The target is a RES domain-containing protein from Azospirillaceae, and the sequence used here may represent a single domain of it.

Target sequence: MTGRPPIGTPLTGTFIRVLTPRWAHRPLSGAGAALTGGRFNRIGQEALYLSADIETAWAEYQQIGSIPRPGLVAGYTVEAGRIVDATREPPLPDLGITPADLGCDWRYRLRIEKREPPTWALADRLIESGGQGLLFRSAVRPGGVNIVLWKVASPAAVSVFDPHDDLPLDAGSWSRGAPP

The starting binder is a nanobody (VHH) of 126 residues: QVQLVESGGGLVQAGDSLRLSCAASGRTFGVKAMGWFRQALGKEREFVAVISYITGKTYYTDSVKGRFTISRDNAKNTVYLQMNSLKPEDTAVYYCARKDRGQYFRLSYPEDMDYWGQGTQVTVSS

Predicted starting complex, target first:
């Protein structure tokens, strides 16, 4: 098979996520992405998406043009041994995906065309090869960089910076409006 | 001004051990990682080992796992590379590197490092 992905390399750093208030009590959870799918995870695959800077994280959360909704900005420390880098330009021939497919409108393909985005197949191959995550360019903020982490079950690989226990412990504050 | 000075290189026989030291001077705070890269004649500089100052975890390139150990002594502001069971393929100039800046860095990428030592030669004869 041509285009087999490279084994990832070690990465360390700090990343940002804007958490919805409903999910802020589970800052390390990838379960939300598993329910709906994401750019680099099929439905059923847990994934944690983080951004390399706060402006990118906010853009990912609010989407350009939306009225701002409440969000909690949280910092994360990431230490991972096998992160694949898809941010290099041009091209990324070792990933087995064209630049057009890597940057596809994955929501349009999934929701309108009713077809799996090609980025799902890429993610599957990387996960099968032992990859823990992928660095990739933001589709919503030019110059922004994101990371997706598929293996977040180990606390040693990802942690949230909350030294004063400011994040909610549970979803209790949302009980007043009872979700649908 | 941060300066990194390597020592401990030399000529040894296959199977021997060496210990490299990297003494850092200048600013002692804000360090995110320190590590070792090597460059064999006619080849590109490659990742060998790194220690994260954030978590204390260590990482190694596959060809040295189980043979090389990186460690640090914060009191002496020094990082060590213990190299056991040396092979002729380990022959290279070994460079100490330090990371202070940026939100993240890819540990195998020399361009992500902020400071470099001048290097120390390690030669392993068969």
């Amino acid at each position: 098979m041509t285009g087999r992905p490279p084994i990832g390399t070690p990465l360390t750093g700090t990343f940002i996520r804007v958490l919805t208030p409903r999910w802020a009590h589970r800052p390390l959870s990838g379960a939300g992405a598993a329910l709906t799918g994401g750019r680099f995870n099929r439905i059923g695959q847990e994934a944690l998406y983080l951004s390399a800077d706060i402006e990118t994280a906010w853009a990912e959360y609010q989407q350009i043009g939306s009225i701002p909704r409440p969000g909690l900005v949280a910092g994360y420390t990431v230490e991972a041994g096998r992160i694949v880098d898809a941010t290099r330009e041009p091209p990324l021939p070792d990933l087995g995906i064209t630049p057009a497919d890597l940057g596809c409108d994955w929501r349009y393909r999934l929701r309108i065309e009713k077809r799996e985005p090609p980025t799902w197949a890429l993610a599957d191959r990387l996960i099968e090869s032992g990859g823990q995550g992928l660095l990739f360019r933001s589709a919503v903020r030019p110059g922004g960089v994101n990371i997706v982490l598929w293996k977040v079950a180990s606390p040693a690989a990802v942690s949230v910076f909350d030294p004063h226990d400011d994040l909610p412990l549970d979803a209790g504050s949302w009980s007043r409006g009872a979700p649908p | 001004q941060v300066q990194l000075v390597e020592s401990g290189g030399g000529l040894v026989q296959a199977g021997d051990s060496l210990r490299l030291s990297c003494a850092a001077s200048g600013r002692t705070f804000g360090v995110k990682a320190m590590g070792w890269f090597r460059q064999a004649l006619g080849k590109e500089r490659e990742f060998v080992a790194v220690i994260s100052y954030i978590t204390g975890k260590t990482y190694y390139t596959d060809s040295v796992k189980g043979r090389f150990t990186i460690s640090r002594d914060n009191a002496k502001n020094t990082v060590y590379l213990q190299m056991n069971s040396l092979k002729p393929e380990d022959t290279a100039v070994y460079y100490c590197a330090r990371k202070d800046r940026g939100q993240y860095f890819r540990l195998s990428y020399p361009e992500d490092m902020d400071y470099w030592g001048q290097g120390t030669q390690v030669t392993v004869s068969s």

The site on the target combines strand residues, including L11 to F15, E79, I83 to D85, L135 and A157, with loop residues such as T9, P10, A52, R88 and P155. Numbering runs sequentially along each chain and follows no antibody scheme. All structures and effects below come from computational prediction, and no binding was measured. Mutations are always in the nanobody, and each round modifies the incumbent, the best design up to that point.

Round 1 introduces Q103K+L107I in CDR3. The starting design cannot be placed on the target with confidence, so neither original residue has assignable contacts. The pair is predicted to improve binding, and the variant becomes the incumbent. The backbone of K103 now hydrogen bonds to target T14, while I107 forms a main-chain hydrogen bond with target P10 and rests against its ring. CDR3 thus lies along the target's P10 to T14 segment, much like an added strand. Main-chain bonds do not directly explain a side-chain preference, and this round cannot separate the two mutations.

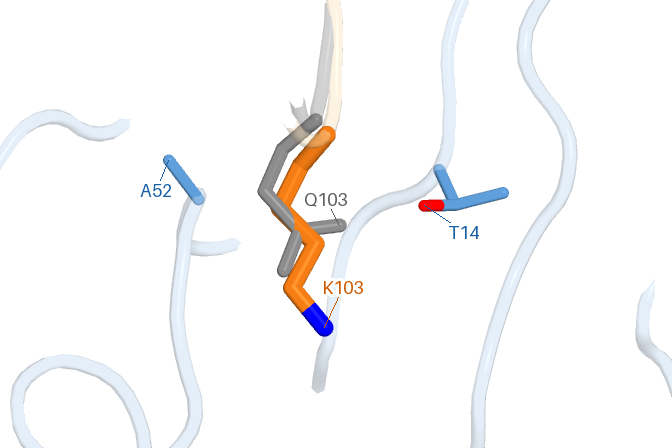
Q103K beside target T14 and A52, with the old side chain in gray, the new one in orange and target residues in blue. These views use one predicted model apiece and draw its polar contacts as dashes; the discussion ignores those that don't recur across predictions.

Round 2 tests Y59M+I107R+Y109D. In CDR2, Y59 contacts target P10 and hydrogen bonds to target E79. In CDR3, I107 holds target P10, and Y109 lies against target D85 and hydrogen bonds to it. Predicted affinity is far lower, and the model finds no reliable binding mode. Methionine lacks the hydroxyl, arginine puts a charge at a nonpolar contact, and aspartate may be repelled by target D85. Any of these could contribute.

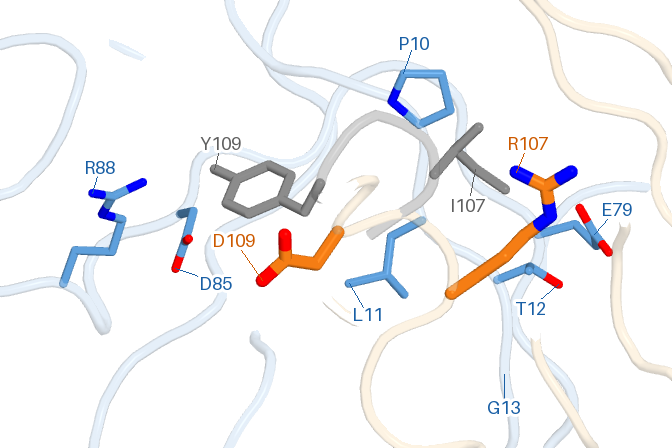
I107R+Y109D superimposed on the incumbent's pose, with target P10, T12, D85 and R88 among the residues drawn.

Round 3 changes three CDR3 residues, Y104Q+F105L+S108R. Y104 sits among the nonpolar target residues L11, F15, A52, L135 and V145. F105 covers target T12 and pairs with its backbone, whereas S108 only grazes target T9. The variant is predicted to bind much worse and has no well-defined placement. Removing two adjacent aromatic rings probably costs much of the loop's packing, and polar glutamine is a poor chemical match for the surroundings of Y104.

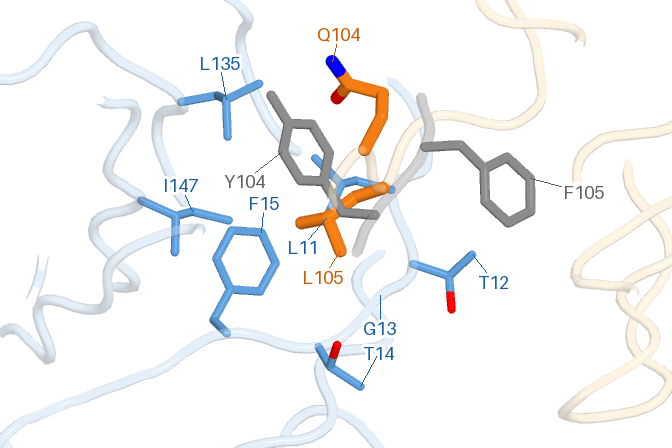
Y104Q+F105L overlaid on the incumbent's pose near target L11, T12, F15 and L135.

Round 4 makes the single mutation Y104I, replacing the ring that fits between target L11, F15, A52, L135 and V145. It is predicted to impair binding severely, leaving the complex without a dependable geometry. Hydrophobicity alone is evidently insufficient here. The shorter, β-branched isoleucine probably cannot span the surface that a flat tyrosine ring covers.

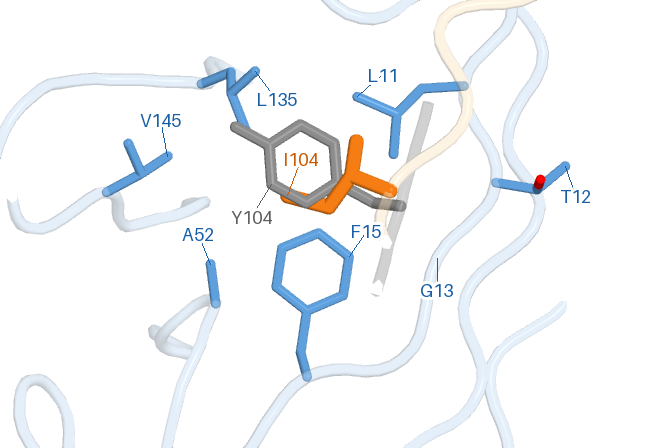
Y104I among target L11, F15, A52, L135 and V145.

Round 5 combines Y59N+R106Q+I107Y. Y59 touches target P10 and E79, and I107 also meets target P10. Between its neighbors in CDR3, R106 forms a salt bridge with target D85, hydrogen bonds to target T87 and leans on target L135. Predicted affinity is much lower, and the nanobody's position becomes uncertain. Glutamine cannot keep the salt bridge, asparagine has less reach than the tyrosine it replaces, and a ring at 107 may crowd the backbone pairing.

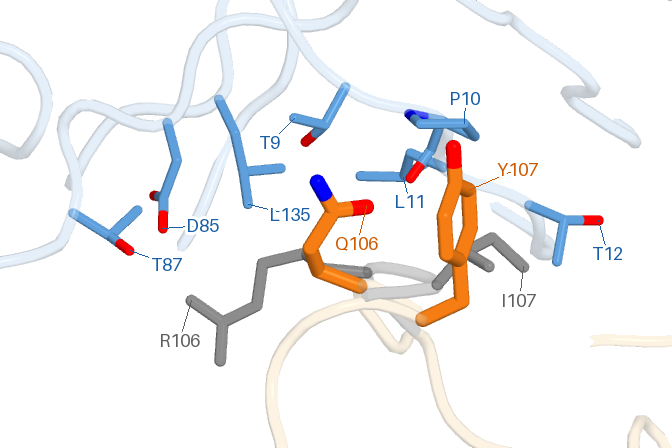
R106Q+I107Y laid onto the incumbent's pose, near target P10, D85, T87 and L135.

Round 6 pairs Y104I+S108Y, altering the tyrosine in the target's nonpolar patch and the serine at the fringe of target T9. This variant is predicted to bind far worse, with no credible docked structure. Y104I had the same effect alone, so little can be learned about S108Y except that it does not compensate.

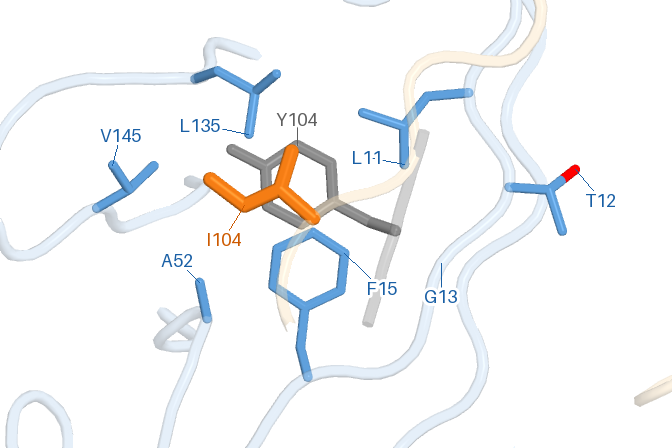
Y104I with target L11, G13, F15, A52, L135 and V145.

In round 7 the mutations are I107T+Y109W, at the CDR3 residues that contact target P10 and D85, respectively. Together they are predicted to impair binding greatly, and no trustworthy pose emerges. Threonine offers less nonpolar surface to the proline, while tryptophan is bulkier than tyrosine and places its hydrogen bond donor differently. Their separate effects are unresolved.

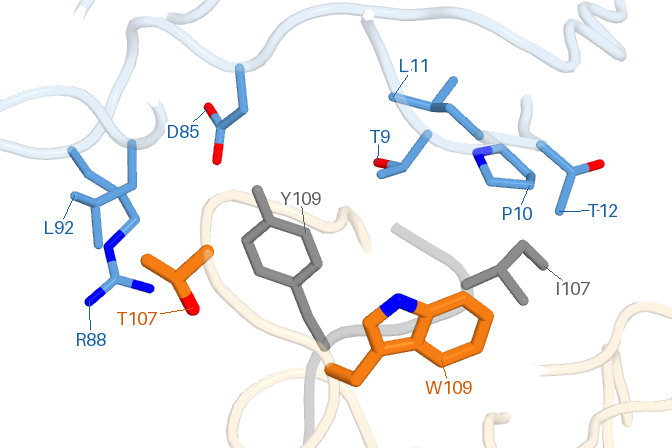
I107T+Y109W superimposed on the incumbent's pose, near target T9, P10, D85 and R88.

Round 8 applies Y59L+R106K+Y109L. The original side chains all make polar contacts, Y59 with target E79, R106 with target D85 and T87, and Y109 with target D85. Predicted affinity is far lower, and the interface can no longer be defined. Lysine retains the charge but not arginine's flat, multi-donor group, and neither leucine can replace a tyrosine hydrogen bond. The loss may be cumulative.

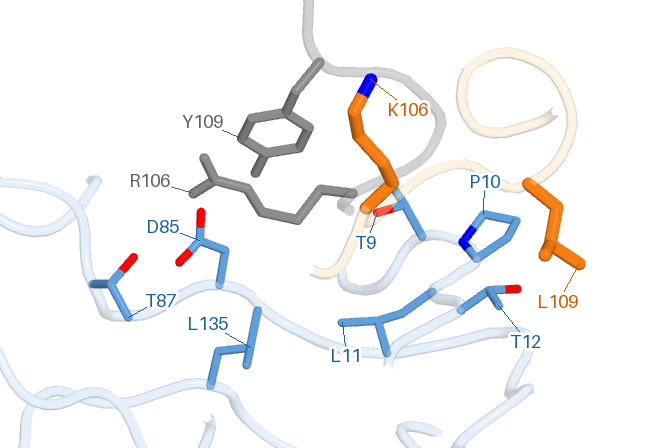
R106K+Y109L near target T9, D85, T87 and L135.

Round 9 tests K57R+R101N+R106W. K57 in CDR2 only brushes target E79, R101 in CDR3 has no persistent target contact, and R106 engages target D85, T87 and L135. The variant is predicted to bind much better, and all three mutations pass into the new incumbent. W106 lies against target T9, L11, I83, D85 and L135. R57 lightly touches target E79 and P155 to A157, and N101 remains out of contact. Elsewhere, binder S52 gains a hydrogen bond to target E79, and Y104 loses contact with target V145. A plausible reading is that the broad indole fills a largely nonpolar hollow and outweighs the lost salt bridge, although the gain belongs to the three mutations jointly.

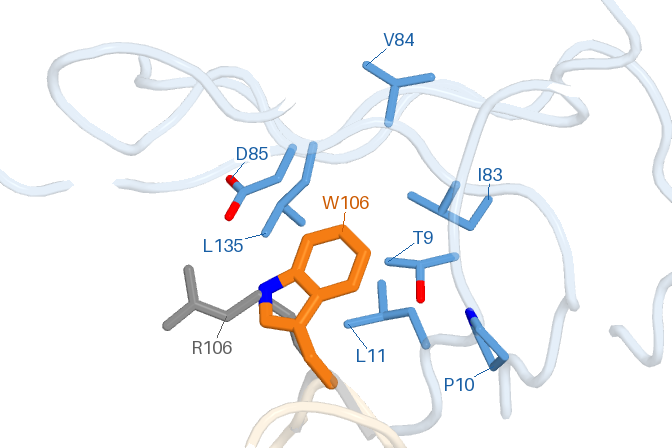
R106W among target T9, L11, I83, D85 and L135.

Round 10 changes CDR2 with R57E+Y59L. R57 skims target E79 and P155 to A157, while Y59 contacts target P10 and E79 and hydrogen bonds to the latter. The pair is predicted to impair binding heavily, and the model cannot settle on a placement. Putting a negative charge near target E79 while removing one of its hydrogen bond donors is a likely cause.

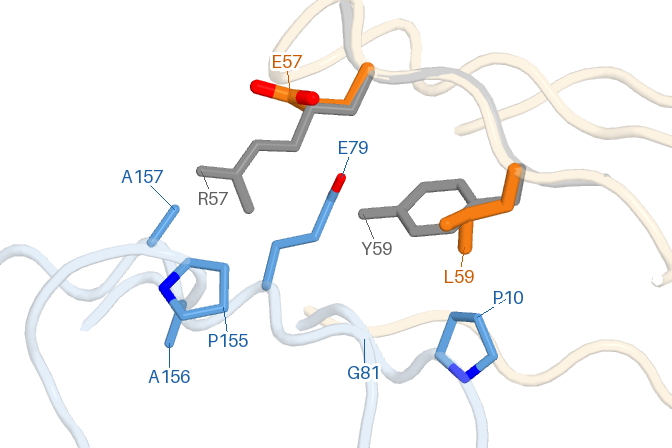
R57E+Y59L overlaid on the incumbent's pose, near target P10, E79 and P155 to A157.

Round 11 examines W106Y alone, at the indole that contacts target T9, L11, I83, D85 and L135. Predicted affinity is lower. Y106 touches the same residues, but Y109 loses its hydrogen bond to target D85. Y104 regains target V145, and binder D112 forms a salt bridge with target R88, without making up the difference. The smaller ring probably fills the hollow less completely, which supports a contribution from tryptophan in round 9.

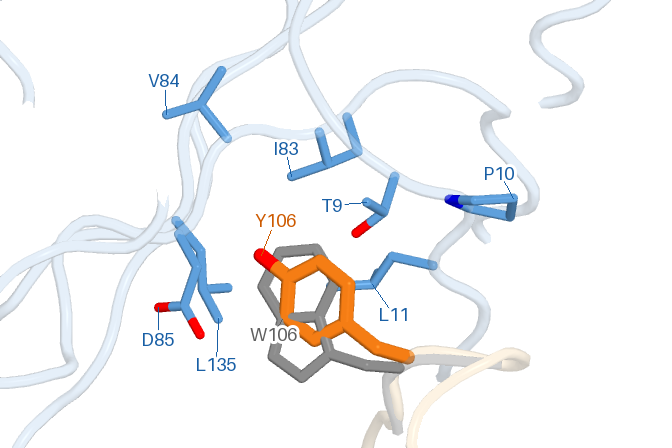
W106Y among target T9, L11, I83, D85 and L135.

Round 12 introduces Y59F+F105Y, removing one hydroxyl and adding another. Y59 hydrogen bonds to target E79 and touches target P10, and F105 holds target T12 through both ring and backbone. The variant is predicted to bind much worse, and the nanobody shifts on the target. F59 contacts target P10 and E79 to G81 but cannot hydrogen bond through its side chain, and Y105 only skims target L11 and T12. S108 gains contact with target P10, but K103 loses its main-chain bond to target T14, and Y104 leaves target L11 and F15. Either mutation may be what disturbs the alignment of CDR3.

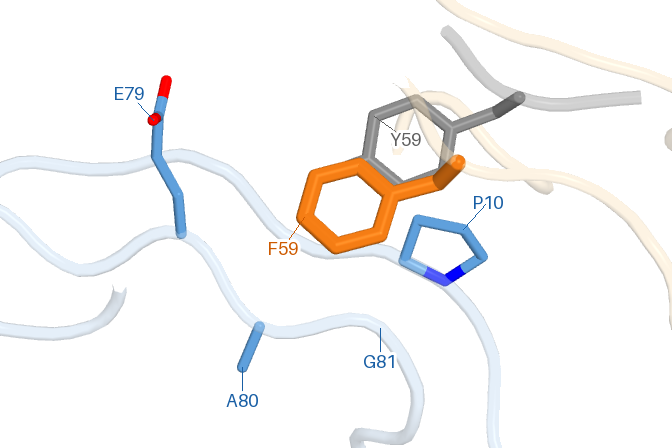
Y59F beside target P10, E79, A80 and G81.

Round 13 tests Y59K+K103E, at the tyrosine that spans target P10 and E79 and the lysine whose backbone pairs with target T14. Predicted affinity is much lower. K59 contacts only target P10, while E103 keeps the backbone bond and touches target A52. R57 forms a salt bridge with target E79 and Y104 reaches target V145, but I107 loses target T12 and Y109 loses its bond to target D85. The missing tyrosine hydrogen bond at 59 may matter, as may an acidic side chain at 103 near target D53.

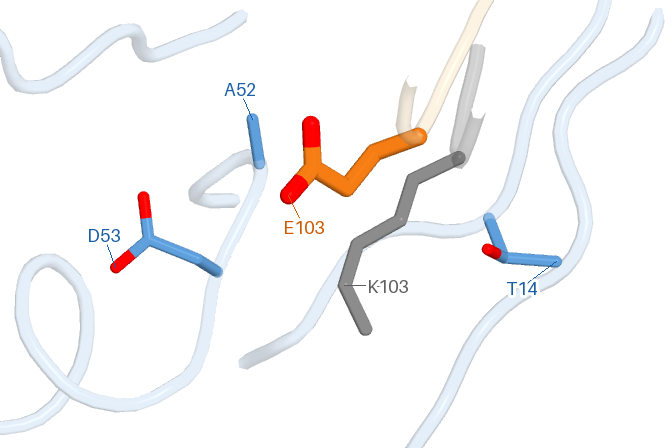
K103E near target T14, A52 and D53.

Round 14 makes S52P+K103F. S52 in CDR2 hydrogen bonds to target E79, and K103 bonds to the main chain of target T14. The combination is predicted to impair binding strongly. P52 rests on target T12, F103 preserves the backbone bond, and R57 moves against target E79. Proline removes a donor to that glutamate and may distort CDR2, while the phenyl ring finds no evident packing partner. Neither explanation is tested separately.

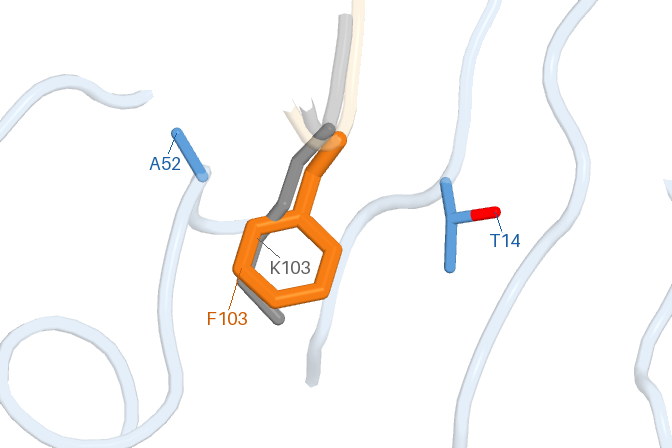
K103F near target T14 and A52.

Round 15 applies S108R+Y109F in CDR3. S108 hydrogen bonds to target T9, and Y109 contacts target T9 and R88 and hydrogen bonds to target D85. Predicted affinity is essentially unchanged, and the incumbent is retained. R108 lies against target P10, F109 keeps contact with target T9, and Y104 again reaches target V145. Both hydrogen bonds disappear, so they seem dispensable in this background, or else the new packing offsets them.

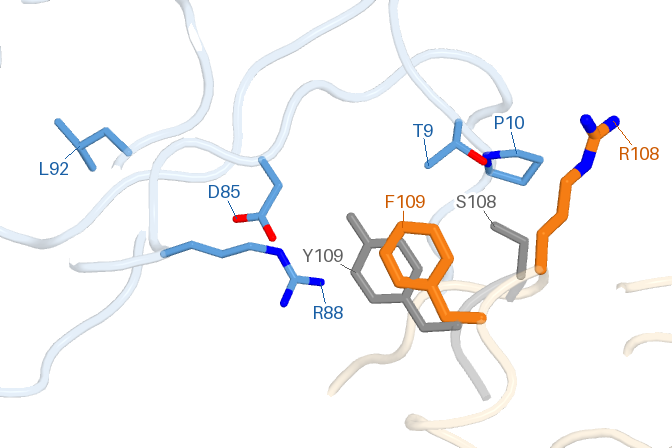
S108R+Y109F near target T9, P10, D85 and R88.

Round 16 enlarges or lengthens three side chains with I54M+F105W+I107F. I54 in CDR2 lightly touches target T12, T77 and E79. F105 and I107 pair with the backbone of target T12 and P10, respectively, and pack against the same segment. The variant is predicted to bind far worse. M54 grazes target T12 and T77, while W105 and F107 keep only faint contacts and lose their main-chain bonds. Y104 leaves target L11, although Y59 gains target G81 and binder D62 forms a salt bridge with target R82. The larger rings probably hold CDR3 too far from the strand.

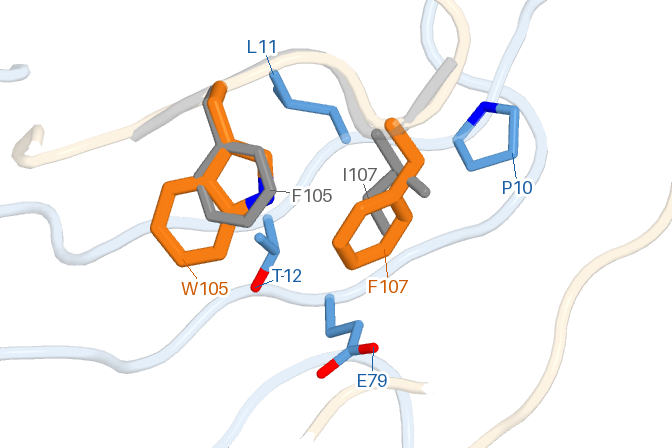
F105W+I107F near target P10, L11, T12 and E79.

Round 17 tests I107L, restoring the starting residue where isoleucine bonds to the backbone of target P10 and contacts target P10 and T12. Predicted affinity is much higher, and the variant becomes the incumbent. L107 keeps these interactions and also reaches target E79. Y59 gains contact with target G81 and Y109 with target D85, while Y104 loses target L11. Leucine branches farther from the backbone, which may let it fit more closely. This suggests that Q103K drove the gain in round 1, though the background has since changed.

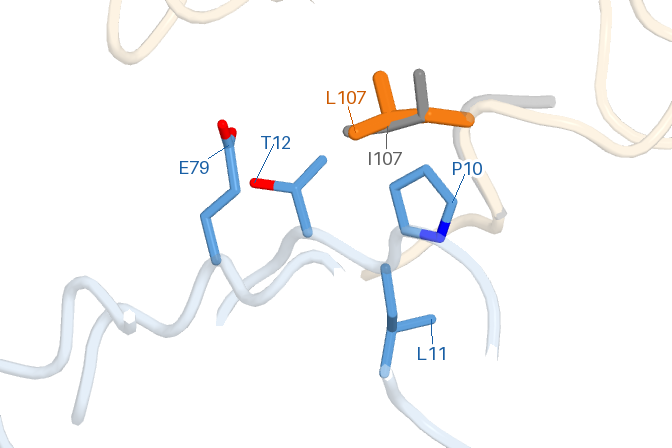
I107L beside target P10, L11, T12 and E79.

The best design overall is that of round 17, which differs from the start by K57R+R101N+Q103K+R106W. It is predicted to bind far better than the starting nanobody, and its interface is modelled with confidence.

Final sequence: QVQLVESGGGLVQAGDSLRLSCAASGRTFGVKAMGWFRQALGKEREFVAVISYITGRTYYTDSVKGRFTISRDNAKNTVYLQMNSLKPEDTAVYYCARKDNGKYFWLSYPEDMDYWGQGTQVTVSS

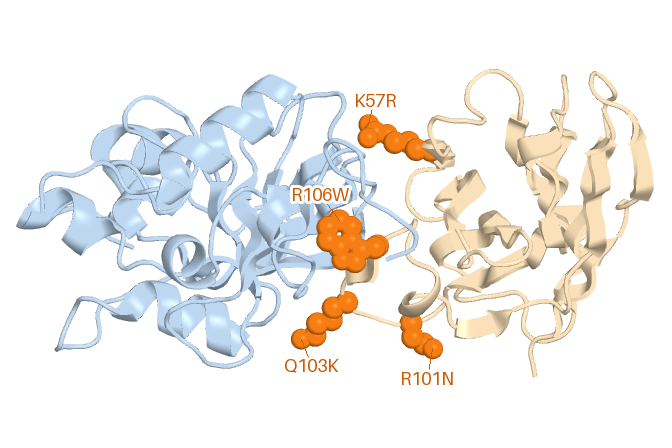
The final complex, with the target in pale blue, the binder in pale orange and side chains that differ from the start as orange spheres.

For this target, the predictions favor a CDR3 whose backbone at 103, 105 and 107 pairs with target T14, T12 and P10, with aromatic side chains in between. The firmest preferences come from single mutations: tyrosine over isoleucine at 104, against target F15, A52 and L135; tryptophan over tyrosine at 106, against target L11, I83 and L135; and leucine over isoleucine at 107. Lysine at 103 and phenylalanine at 105 are favored on less direct evidence.

In CDR2, the predictions favor hydroxyl donors around target E79, supplied by S52, T55 and Y59, with I54 on target T12 and R57 reaching target A157 and the backbone of P155. Every variant lacking Y59 is predicted to bind much worse, though each carries other mutations. Positions 108 and 109 appear more tolerant, at least of arginine and phenylalanine together, and neighboring binder E111 forms a salt bridge with target R88. The predictions argue against larger rings at 105 and 107, loss of the ring at 104, and acidic side chains facing target E79 or D85.